Ranking nanobody variants against a DUF3530 protein

The target was a DUF3530 domain-containing protein from Gammaproteobacteria: MRKQIVGCLLSVSILMGHEVLASDLEKEKRWADQVVDALMDGEEHYLNDGKSDFLSLVTENAEGDTPYGAVVMHGSGVHPNWSTIVQPLRVGLTEQGWHTISIQMPVLANDATHDEYTEVFPEVPARIDAAIKYLKEEMDVKRVVLIAHSLGSSMTAYHLSLNKPEVDGFVAIGMGGGGSAPERNTLEHLKKIDMPMLDLFGSDDLESVTKSSLARKESQSHNAAYEQVVEEGADHFFDGEEDALLNHVTNWLTKQKTSWQ

The starting binder was a 120-residue nanobody: EVQLLESGGGEVQPGGSLRLSCAASGFISKIDQLSWYRQAPGKQREWVSVILPNGETFYAESVKGRFTISRDNAKNTLYLQMSSLRAEDTAVYYCARDRLYSDEGVPPSWGQGTLVTVKP

A model of the two together, with the target as the first chain:
Amino acid sequence: MRKQIVGCLLSVSILMGHEVLASDLEKEKRWADQVVDALMDGEEHYLNDGKSDFLSLVTENAEGDTPYGAVVMHGSGVHPNWSTIVQPLRVGLTEQGWHTISIQMPVLANDATHDEYTEVFPEVPARIDAAIKYLKEEMDVKRVVLIAHSLGSSMTAYHLSLNKPEVDGFVAIGMGGGGSAPERNTLEHLKKIDMPMLDLFGSDDLESVTKSSLARKESQSHNAAYEQVVEEGADHFFDGEEDALLNHVTNWLTKQKTSWQ
Amino acid sequence: EVQLLESGGGEVQPGGSLRLSCAASGFISKIDQLSWYRQAPGKQREWVSVILPNGETFYAESVKGRFTISRDNAKNTLYLQMSSLRAEDTAVYYCARDRLYSDEGVPPSWGQGTLVTVKP
Repeated sequence: MRKQIVGCLLSVSILMGHEVLASDLEKEKRWADQVVDALMDGEEHYLNDGKSDFLSLVTENAEGDTPYGAVVMHGSGVHPNWSTIVQPLRVGLTEQGWHTISIQMPVLANDATHDEYTEVFPEVPARIDAAIKYLKEEMDVKRVVLIAHSLGSSMTAYHLSLNKPEVDGFVAIGMGGGGSAPERNTLEHLKKIDMPMLDLFGSDDLESVTKSSLARKESQSHNAAYEQVVEEGADHFFDGEEDALLNHVTNWLTKQKTSWQ
Repeated sequence: EVQLLESGGGEVQPGGSLRLSCAASGFISKIDQLSWYRQAPGKQREWVSVILPNGETFYAESVKGRFTISRDNAKNTLYLQMSSLRAEDTAVYYCARDRLYSDEGVPPSWGQGTLVTVKP
């Protein structure tokens, strides 16, 4: 009776290897400790993705209650209070009528290769969903926008394409074209994303970002609410261009607020 | 391409101090992180410390409070100040450079290593 158990065991081994946490939780912990100790705006709040606790930084809108909330997601290898992109947005948007929650995306060890990051993509959906849930249930948010940088934007596109969470917009900053692995194929994921989207990058961004800009636009050709914006002179981090970064995101968000009225 | 060269290793008594240097030739950009690793005889290479482009520093638990990583951008040099050294710190120490934000995958650059021996 035991004919196909070998095939089943191989399938279970592959699934178990695929389902094993690839992320480096020790790296997350050591960063969380330092981030929390130095935190000047917002409050630490640990969320759970069904397998582990992960850091989030919750920052309330400066003027109090608001129906608008943003999930802010960093790029590869960093943390929720990263000084470029993430911190300017998670704090700056709270001056613009938004609650923000910046979350720890899964990370790998410092010497991990680009291809190894494919292995953490399956961990991403539960983290994004936990943040959306927190905004909606604990902060009474009615409109949620996902804001993600670099590899974080590829991870977010993967989740949006695969699971279609109930969110109202997507802001990608410094997004590349992705890779060939199914999880990493950002261009294919973009073809399946129908919500309003801002695709923001700098003219001095990474080659993978600037060279894929037309292909990303073509992957969104079905979406009348897609906008691609290039900030002349900005690099991958918008370093020294933080005001331009916040302005582009805020201007786009204001358009969305108007359409929701 | 970045070339990395470690120096400053040697023999030291328990409780002693050493300062390792890693001279870089080539461009170290604001998207690069710089790390120290070590490999004891018969063991796998392990992470020791990292300094990120924004200046934030992190340490393995086994060295926290005893080691300090720092960077001099003008000299294109990474440092590891080691104090209160113990026998288990005996290893070849390597510096490494990796890029943070790259969808294209860029392998780390590694130095050749410098030996630190803490006498029993």

Residues are numbered sequentially along each chain, not by an antibody scheme. The structures, and every judgment of whether binding rose, fell or held, came from computation rather than experiment.

The site consisted largely of loops. The binder's first recognition loop, CDR1, met target Leu206, Asp235 and Phe237. CDR2 covered target Trp31, His79 and Trp82, while CDR3 reached target Ser76, His114 and His236. The framework rested against target Asn110 and Asp111. Each mutant was made from, and compared with, the best design so far, called the incumbent.

Mutant 1. Tyrosine in place of Ile31 and asparagine in place of Gln33, both in CDR1, were predicted to destabilize the complex. Ile31 had rested against target Leu206 and Phe237, and Gln33 had hydrogen-bonded to the backbone of target Asn110. The shorter asparagine may have fallen short of that backbone, but there was no reliable structure to check. The starting design stayed.

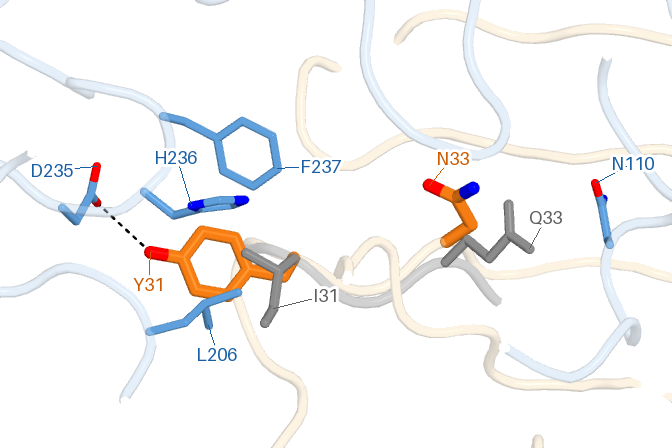
Tyrosine in place of Ile31 and asparagine in place of Gln33 near target Asn110, Leu206 and Phe237, with old side chains gray, new ones orange and target residues blue. Only one of the repeated predictions is pictured each time, with dashes for its possible hydrogen bonds; the discussion ignores those that don't recur across predictions.

Mutant 2. With alanine in place of Val50 and arginine in place of Leu52, this CDR2 mutant was predicted to bind far more weakly than the incumbent. Val50 had touched target Asn110, and Leu52 had nestled against target Trp31 and Trp82. The mutant could not be placed confidently. Alanine offers less packing surface, and arginine may have suited the two nonpolar rings less well than leucine.

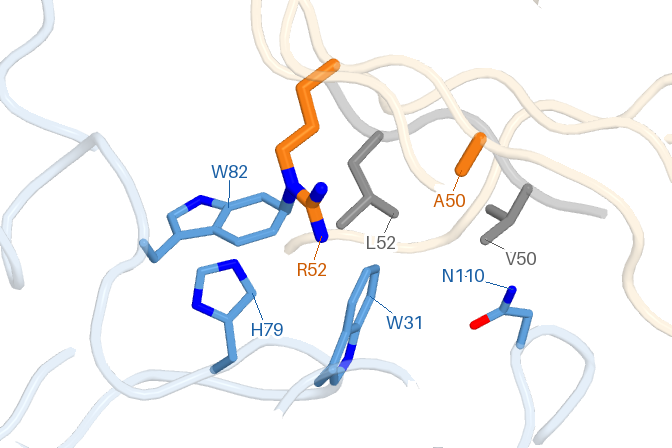
Alanine in place of Val50 and arginine in place of Leu52, with target Trp31, Trp82 and Asn110.

Mutant 3. Given tyrosine in place of Phe58 in CDR2 and glutamate in place of Asp98 in CDR3, the complex was expected to form less readily. Phe58 had lain against target Trp31, Gln34 and His79, while Asp98 only grazed target Asn110 and Ala112. A longer acid may have been repelled by nearby target Asp111, though the new geometry was uncertain. Neither change was kept.

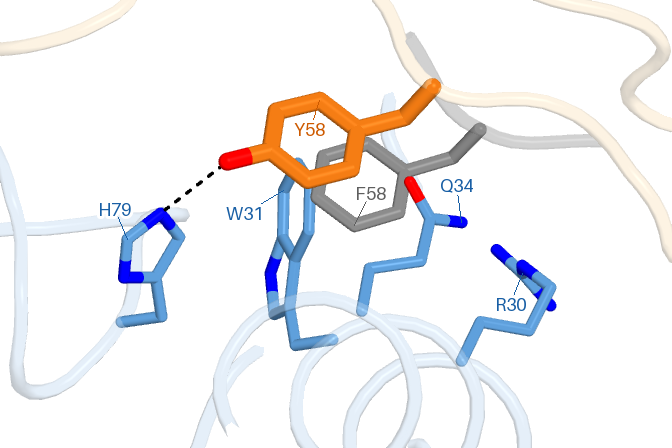
Tyrosine in place of Phe58, with target Trp31, Gln34 and His79.

Mutant 4. Carrying asparagine in place of Asp98 and aspartate in place of Gly105, both in CDR3, the binder formed a far stronger predicted interaction and became the incumbent. Asn98 settled against target Asp111, plausibly helped by losing its negative charge. Whereas Gly105 had merely brushed target His114, Asp105 hydrogen-bonded to target Thr113 and the backbone of His114 and Asp115, despite the like charge of Asp115. Binder Asp103 also gained a hydrogen bond to the backbone of target Ser208. The two changes' contributions could not be separated.

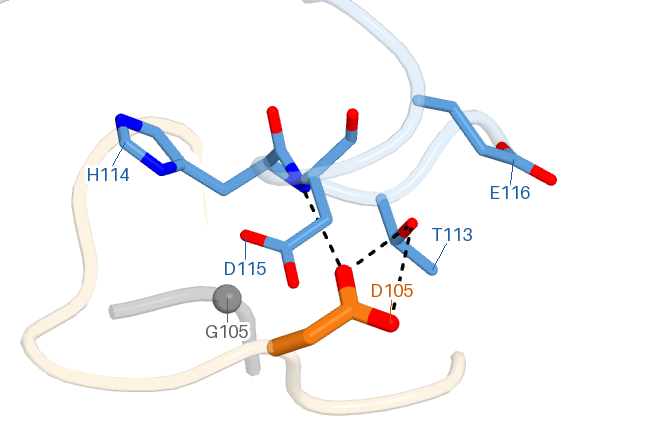
Aspartate in place of Gly105, with target Thr113, His114 and Asp115.

Mutant 5. By the model's reckoning, tryptophan in place of Glu56 and tyrosine in place of Thr57 made a far weaker binder. In CDR2, Glu56 had hydrogen-bonded to target His79, and the backbone of Thr57 to target Gln34. No trustworthy structure emerged, but two bulky neighboring rings may have disrupted these polar contacts. Mutant 4 stayed.

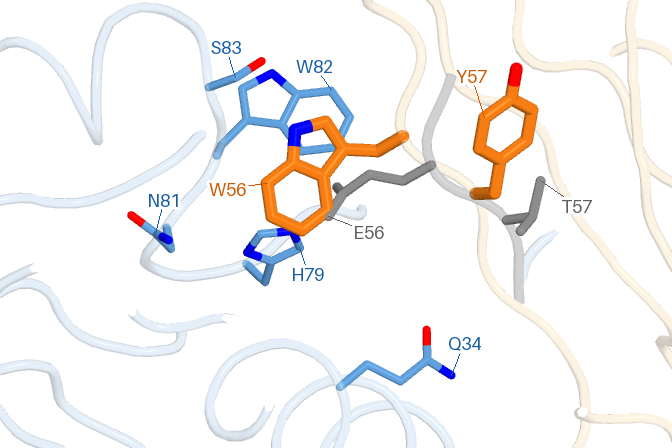
Tryptophan in place of Glu56 and tyrosine in place of Thr57, with target Gln34, His79 and Trp82.

Mutant 6. Glutamine in place of Glu56 in CDR2 and histidine in place of Leu100 in CDR3 greatly destabilized the modelled complex. Glu56 had bonded to target His79, and the backbone of Leu100 to target Ser76. A neutral amide might have partnered His79 less well, or the new ring might have fitted poorly. Without a dependable structure, the cause remained open.

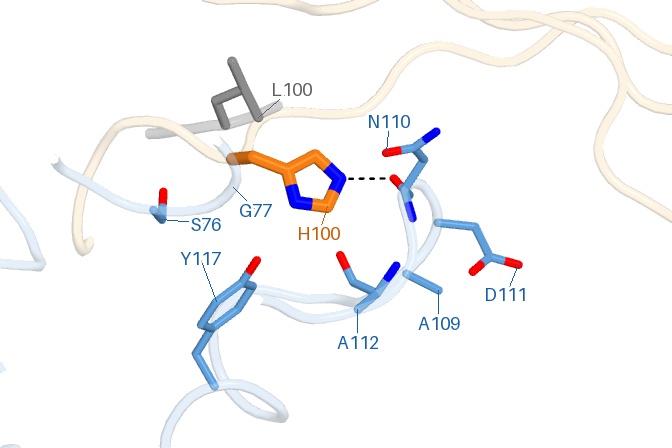
Histidine in place of Leu100, with target Ser76, Asn110 and Tyr117.

Mutant 7. With aspartate in place of Glu56 in CDR2 and lysine in place of Asp103 in CDR3, predicted binding was far weaker than the incumbent's. Asp103 had hydrogen-bonded to both side chain and backbone of target Ser208, beside the acidic Glu207. Lysine would complement that charge but cannot accept hydrogen bonds with its side chain, and the shorter Asp56 may have missed target His79. Neither idea could be checked, as the mutant's placement was uncertain.

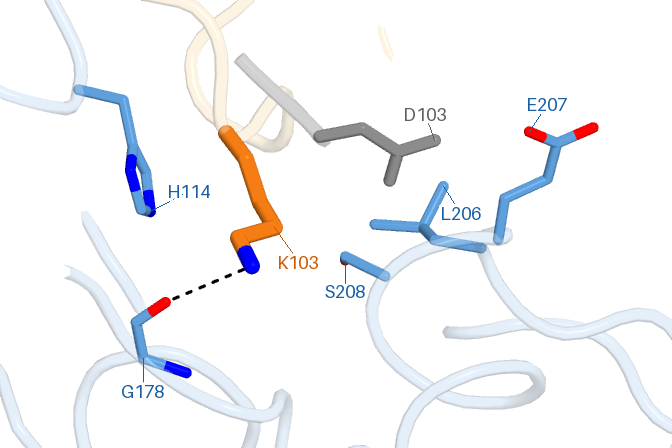
Lysine in place of Asp103, with target Leu206, Glu207 and Ser208.

Mutant 8. With tyrosine in place of both Ile31 in CDR1 and Phe58 in CDR2, the complex was expected to form more readily, making this the incumbent. Tyr31 kept the contacts with target Leu206 and Phe237, and added packing against His236 and a hydrogen bond to its backbone. Tyr58 stayed against target Trp31 and Gln34 and bonded to His79. Binder Pro53 gained packing against target Trp82 and Phe237, although binder Lys30 lost a salt bridge to target Asp239. The tyrosines had appeared in mutants 1 and 3, so their companion changes, or the older background, may explain those losses.

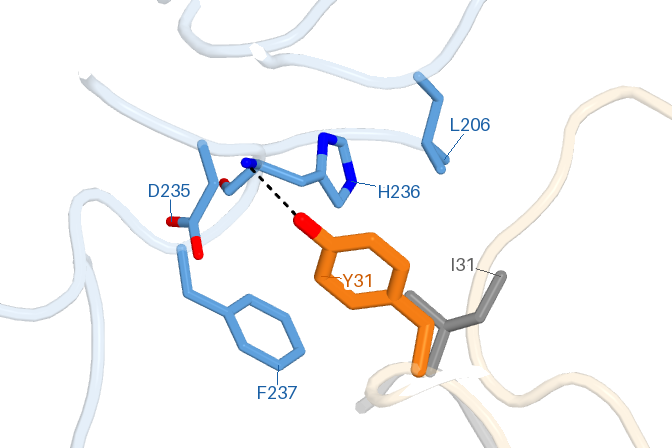
Tyrosine in place of Ile31, with target Leu206, His236 and Phe237.

Mutant 9. Carrying arginine in place of Lys30 and phenylalanine in place of Tyr31 in CDR1, the binder formed a weaker predicted interaction. Arg30 preserved the salt bridge to target Asp235 but not the packing against it. Phe31 still touched target Leu206 and Phe237 but lost His236, consistent with a role for the tyrosine hydroxyl. Binder Pro53 also lost its packing. Mutant 8 stayed.

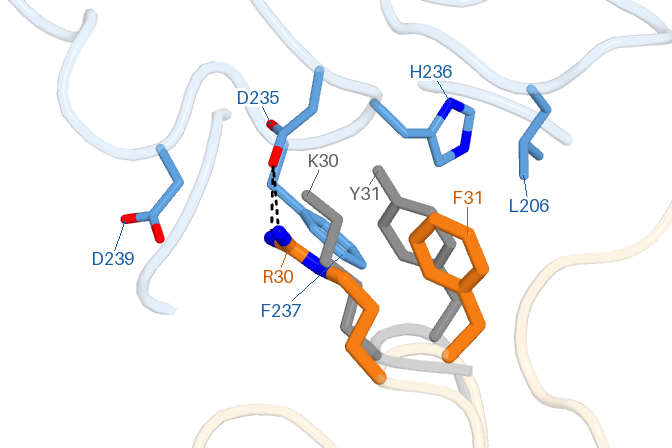
Arginine in place of Lys30 and phenylalanine in place of Tyr31, with target Asp235, His236 and Phe237.

Mutant 10. The model rated phenylalanine in place of Tyr58 in CDR2, with serine in place of Glu104 in CDR3, as giving a stronger binder, and both changes were kept. Phe58 retained target Trp31 and Gln34 while giving up the bond to His79. Glu104 had scarcely touched target His114, and Ser104 made no lasting contact. Binder Leu100 traded its hydrogen bond to target Ser76 for packing. These contacts did not readily explain the gain, though shedding a negative charge near an acidic surface may have helped.

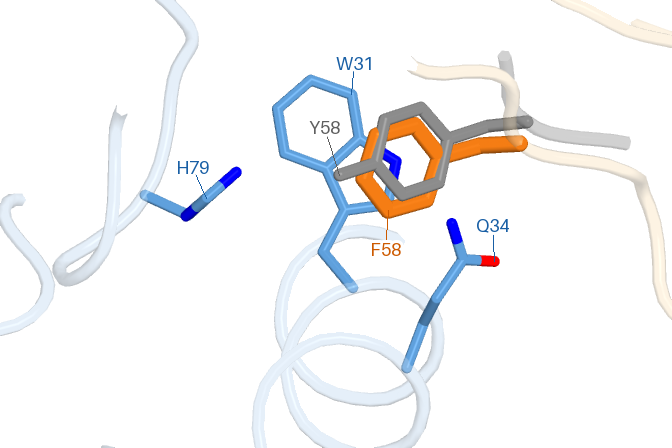
Phenylalanine in place of Tyr58, with target Trp31, Gln34 and His79.

Mutant 11. Isoleucine in place of Tyr31 in CDR1 and threonine in place of Leu100 in CDR3 were predicted to destabilize the complex severely. Tyr31 had bonded to the backbone of target His236, which an isoleucine side chain cannot do. Leu100 had fitted against target Ser76, Thr113 and Tyr117, a space the smaller threonine may have filled poorly. No reliable arrangement was found, and mutant 10 stayed.

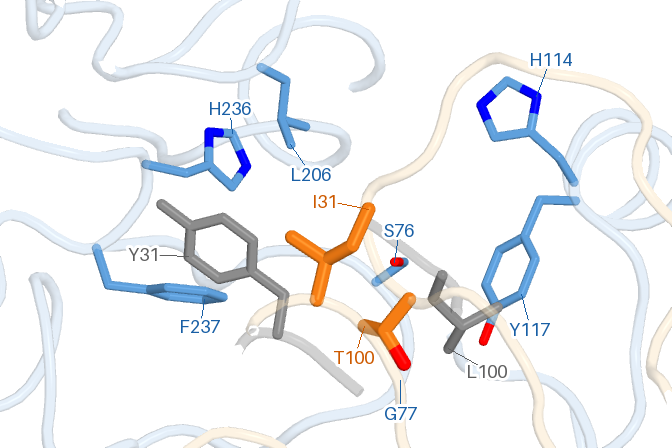
Isoleucine in place of Tyr31 and threonine in place of Leu100, with target Ser76, Tyr117, His236 and Phe237.

Mutant 12. Against the incumbent, serine in place of Asn54 in CDR2 and threonine in place of Tyr101 in CDR3 gave far weaker computed binding. Ser54 still touched target Trp82 but lost the hydrogen bond to Ser83. Tyr101 had contacted target Ser76, Ser150, His236 and Phe237 and bonded to the Ser76 backbone. Thr101 instead touched target Leu206 and His236, bonding through its own backbone to His114. Binder Asn98 and Asp103 lost bonds to the target backbone at Ala112 and Glu207, respectively, suggesting a wider disturbance of CDR3.

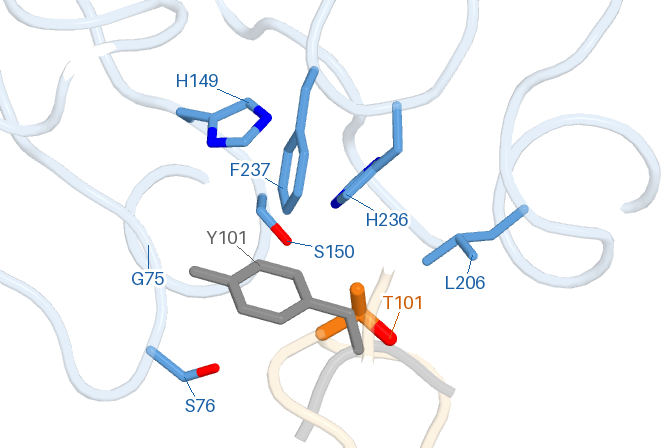
Threonine in place of Tyr101, with target Ser76, Ser150, Leu206 and His236.

Mutant 13. Given arginine in place of Pro53 and tryptophan in place of Phe58 in CDR2, the complex was expected to form far less readily. Pro53 had leaned on target Phe237, and Phe58 on target Trp31 and Gln34. Losing proline's rigidity or adding bulk could have unsettled the loop, but the structure was too uncertain to tell.

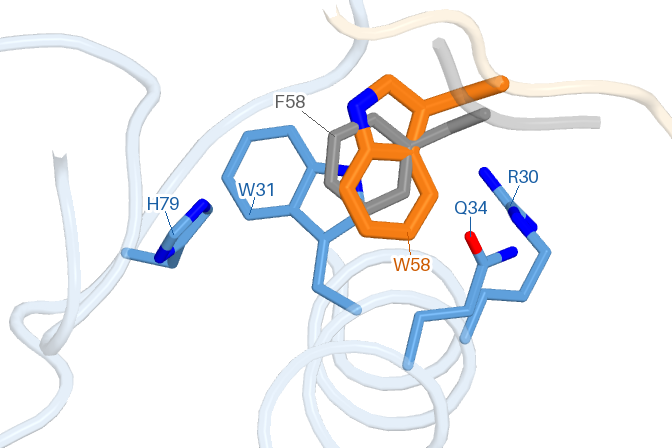
Tryptophan in place of Phe58, with target Arg30, Trp31 and Gln34.

Mutant 14. Carrying glutamine in place of Phe58 in CDR2 and asparagine in place of Tyr101 in CDR3, the binder roughly matched the incumbent's predicted interaction and did not replace it. Gln58 still touched target Trp31 and now hydrogen-bonded to Arg30 and Gln34. Asn101 exchanged tyrosine's broad packing for a hydrogen bond to target Ser150. New polar contacts may have offset the lost rings, so losing the ring alone seemed unlikely to explain mutant 12.

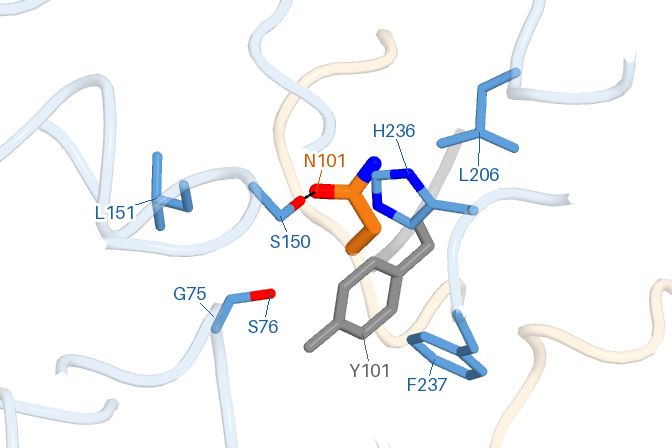
Asparagine in place of Tyr101, with target Ser76, Ser150 and His236.

Mutant 10 was best overall, with Tyr31, Asn98, Ser104 and Asp105 distinguishing it from the start, and was predicted to bind far better than that design: EVQLLESGGGEVQPGGSLRLSCAASGFISKYDQLSWYRQAPGKQREWVSVILPNGETFYAESVKGRFTISRDNAKNTLYLQMSSLRAEDTAVYYCARNRLYSDSDVPPSWGQGTLVTVKP

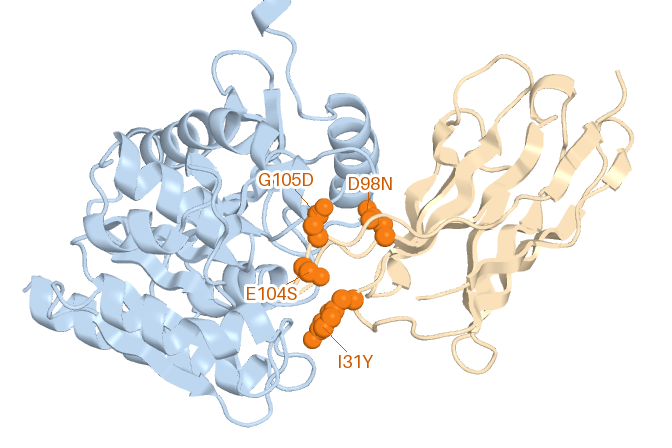
The final complex, with the target pale blue, the binder pale orange and side chains that differ from the start as orange spheres.

Against this target, the predictions favored a CDR3 that hydrogen-bonded to the target backbone, through Asn98 near target Asn110 and Ala112, Asp105 at His114 and Asp115, and Asp103 at Glu207 and Ser208. They also favored leucine at binder position 100, a small neutral residue at 104, and Lys30 with Tyr31 facing target Asp235 to Phe237. In CDR2, the preferred design combined nonpolar Leu52 and Pro53 against target rings with hydrogen bonds from Asn54 and Glu56. Binder positions 58 and 101 accepted either phenylalanine with tyrosine or glutamine with asparagine. Because changes came in pairs, single-position advice remains tentative, but the predictions argued against extra bulk or arginine in CDR2, lysine at 103, threonine at 101, and replacing Glu56 or Leu100.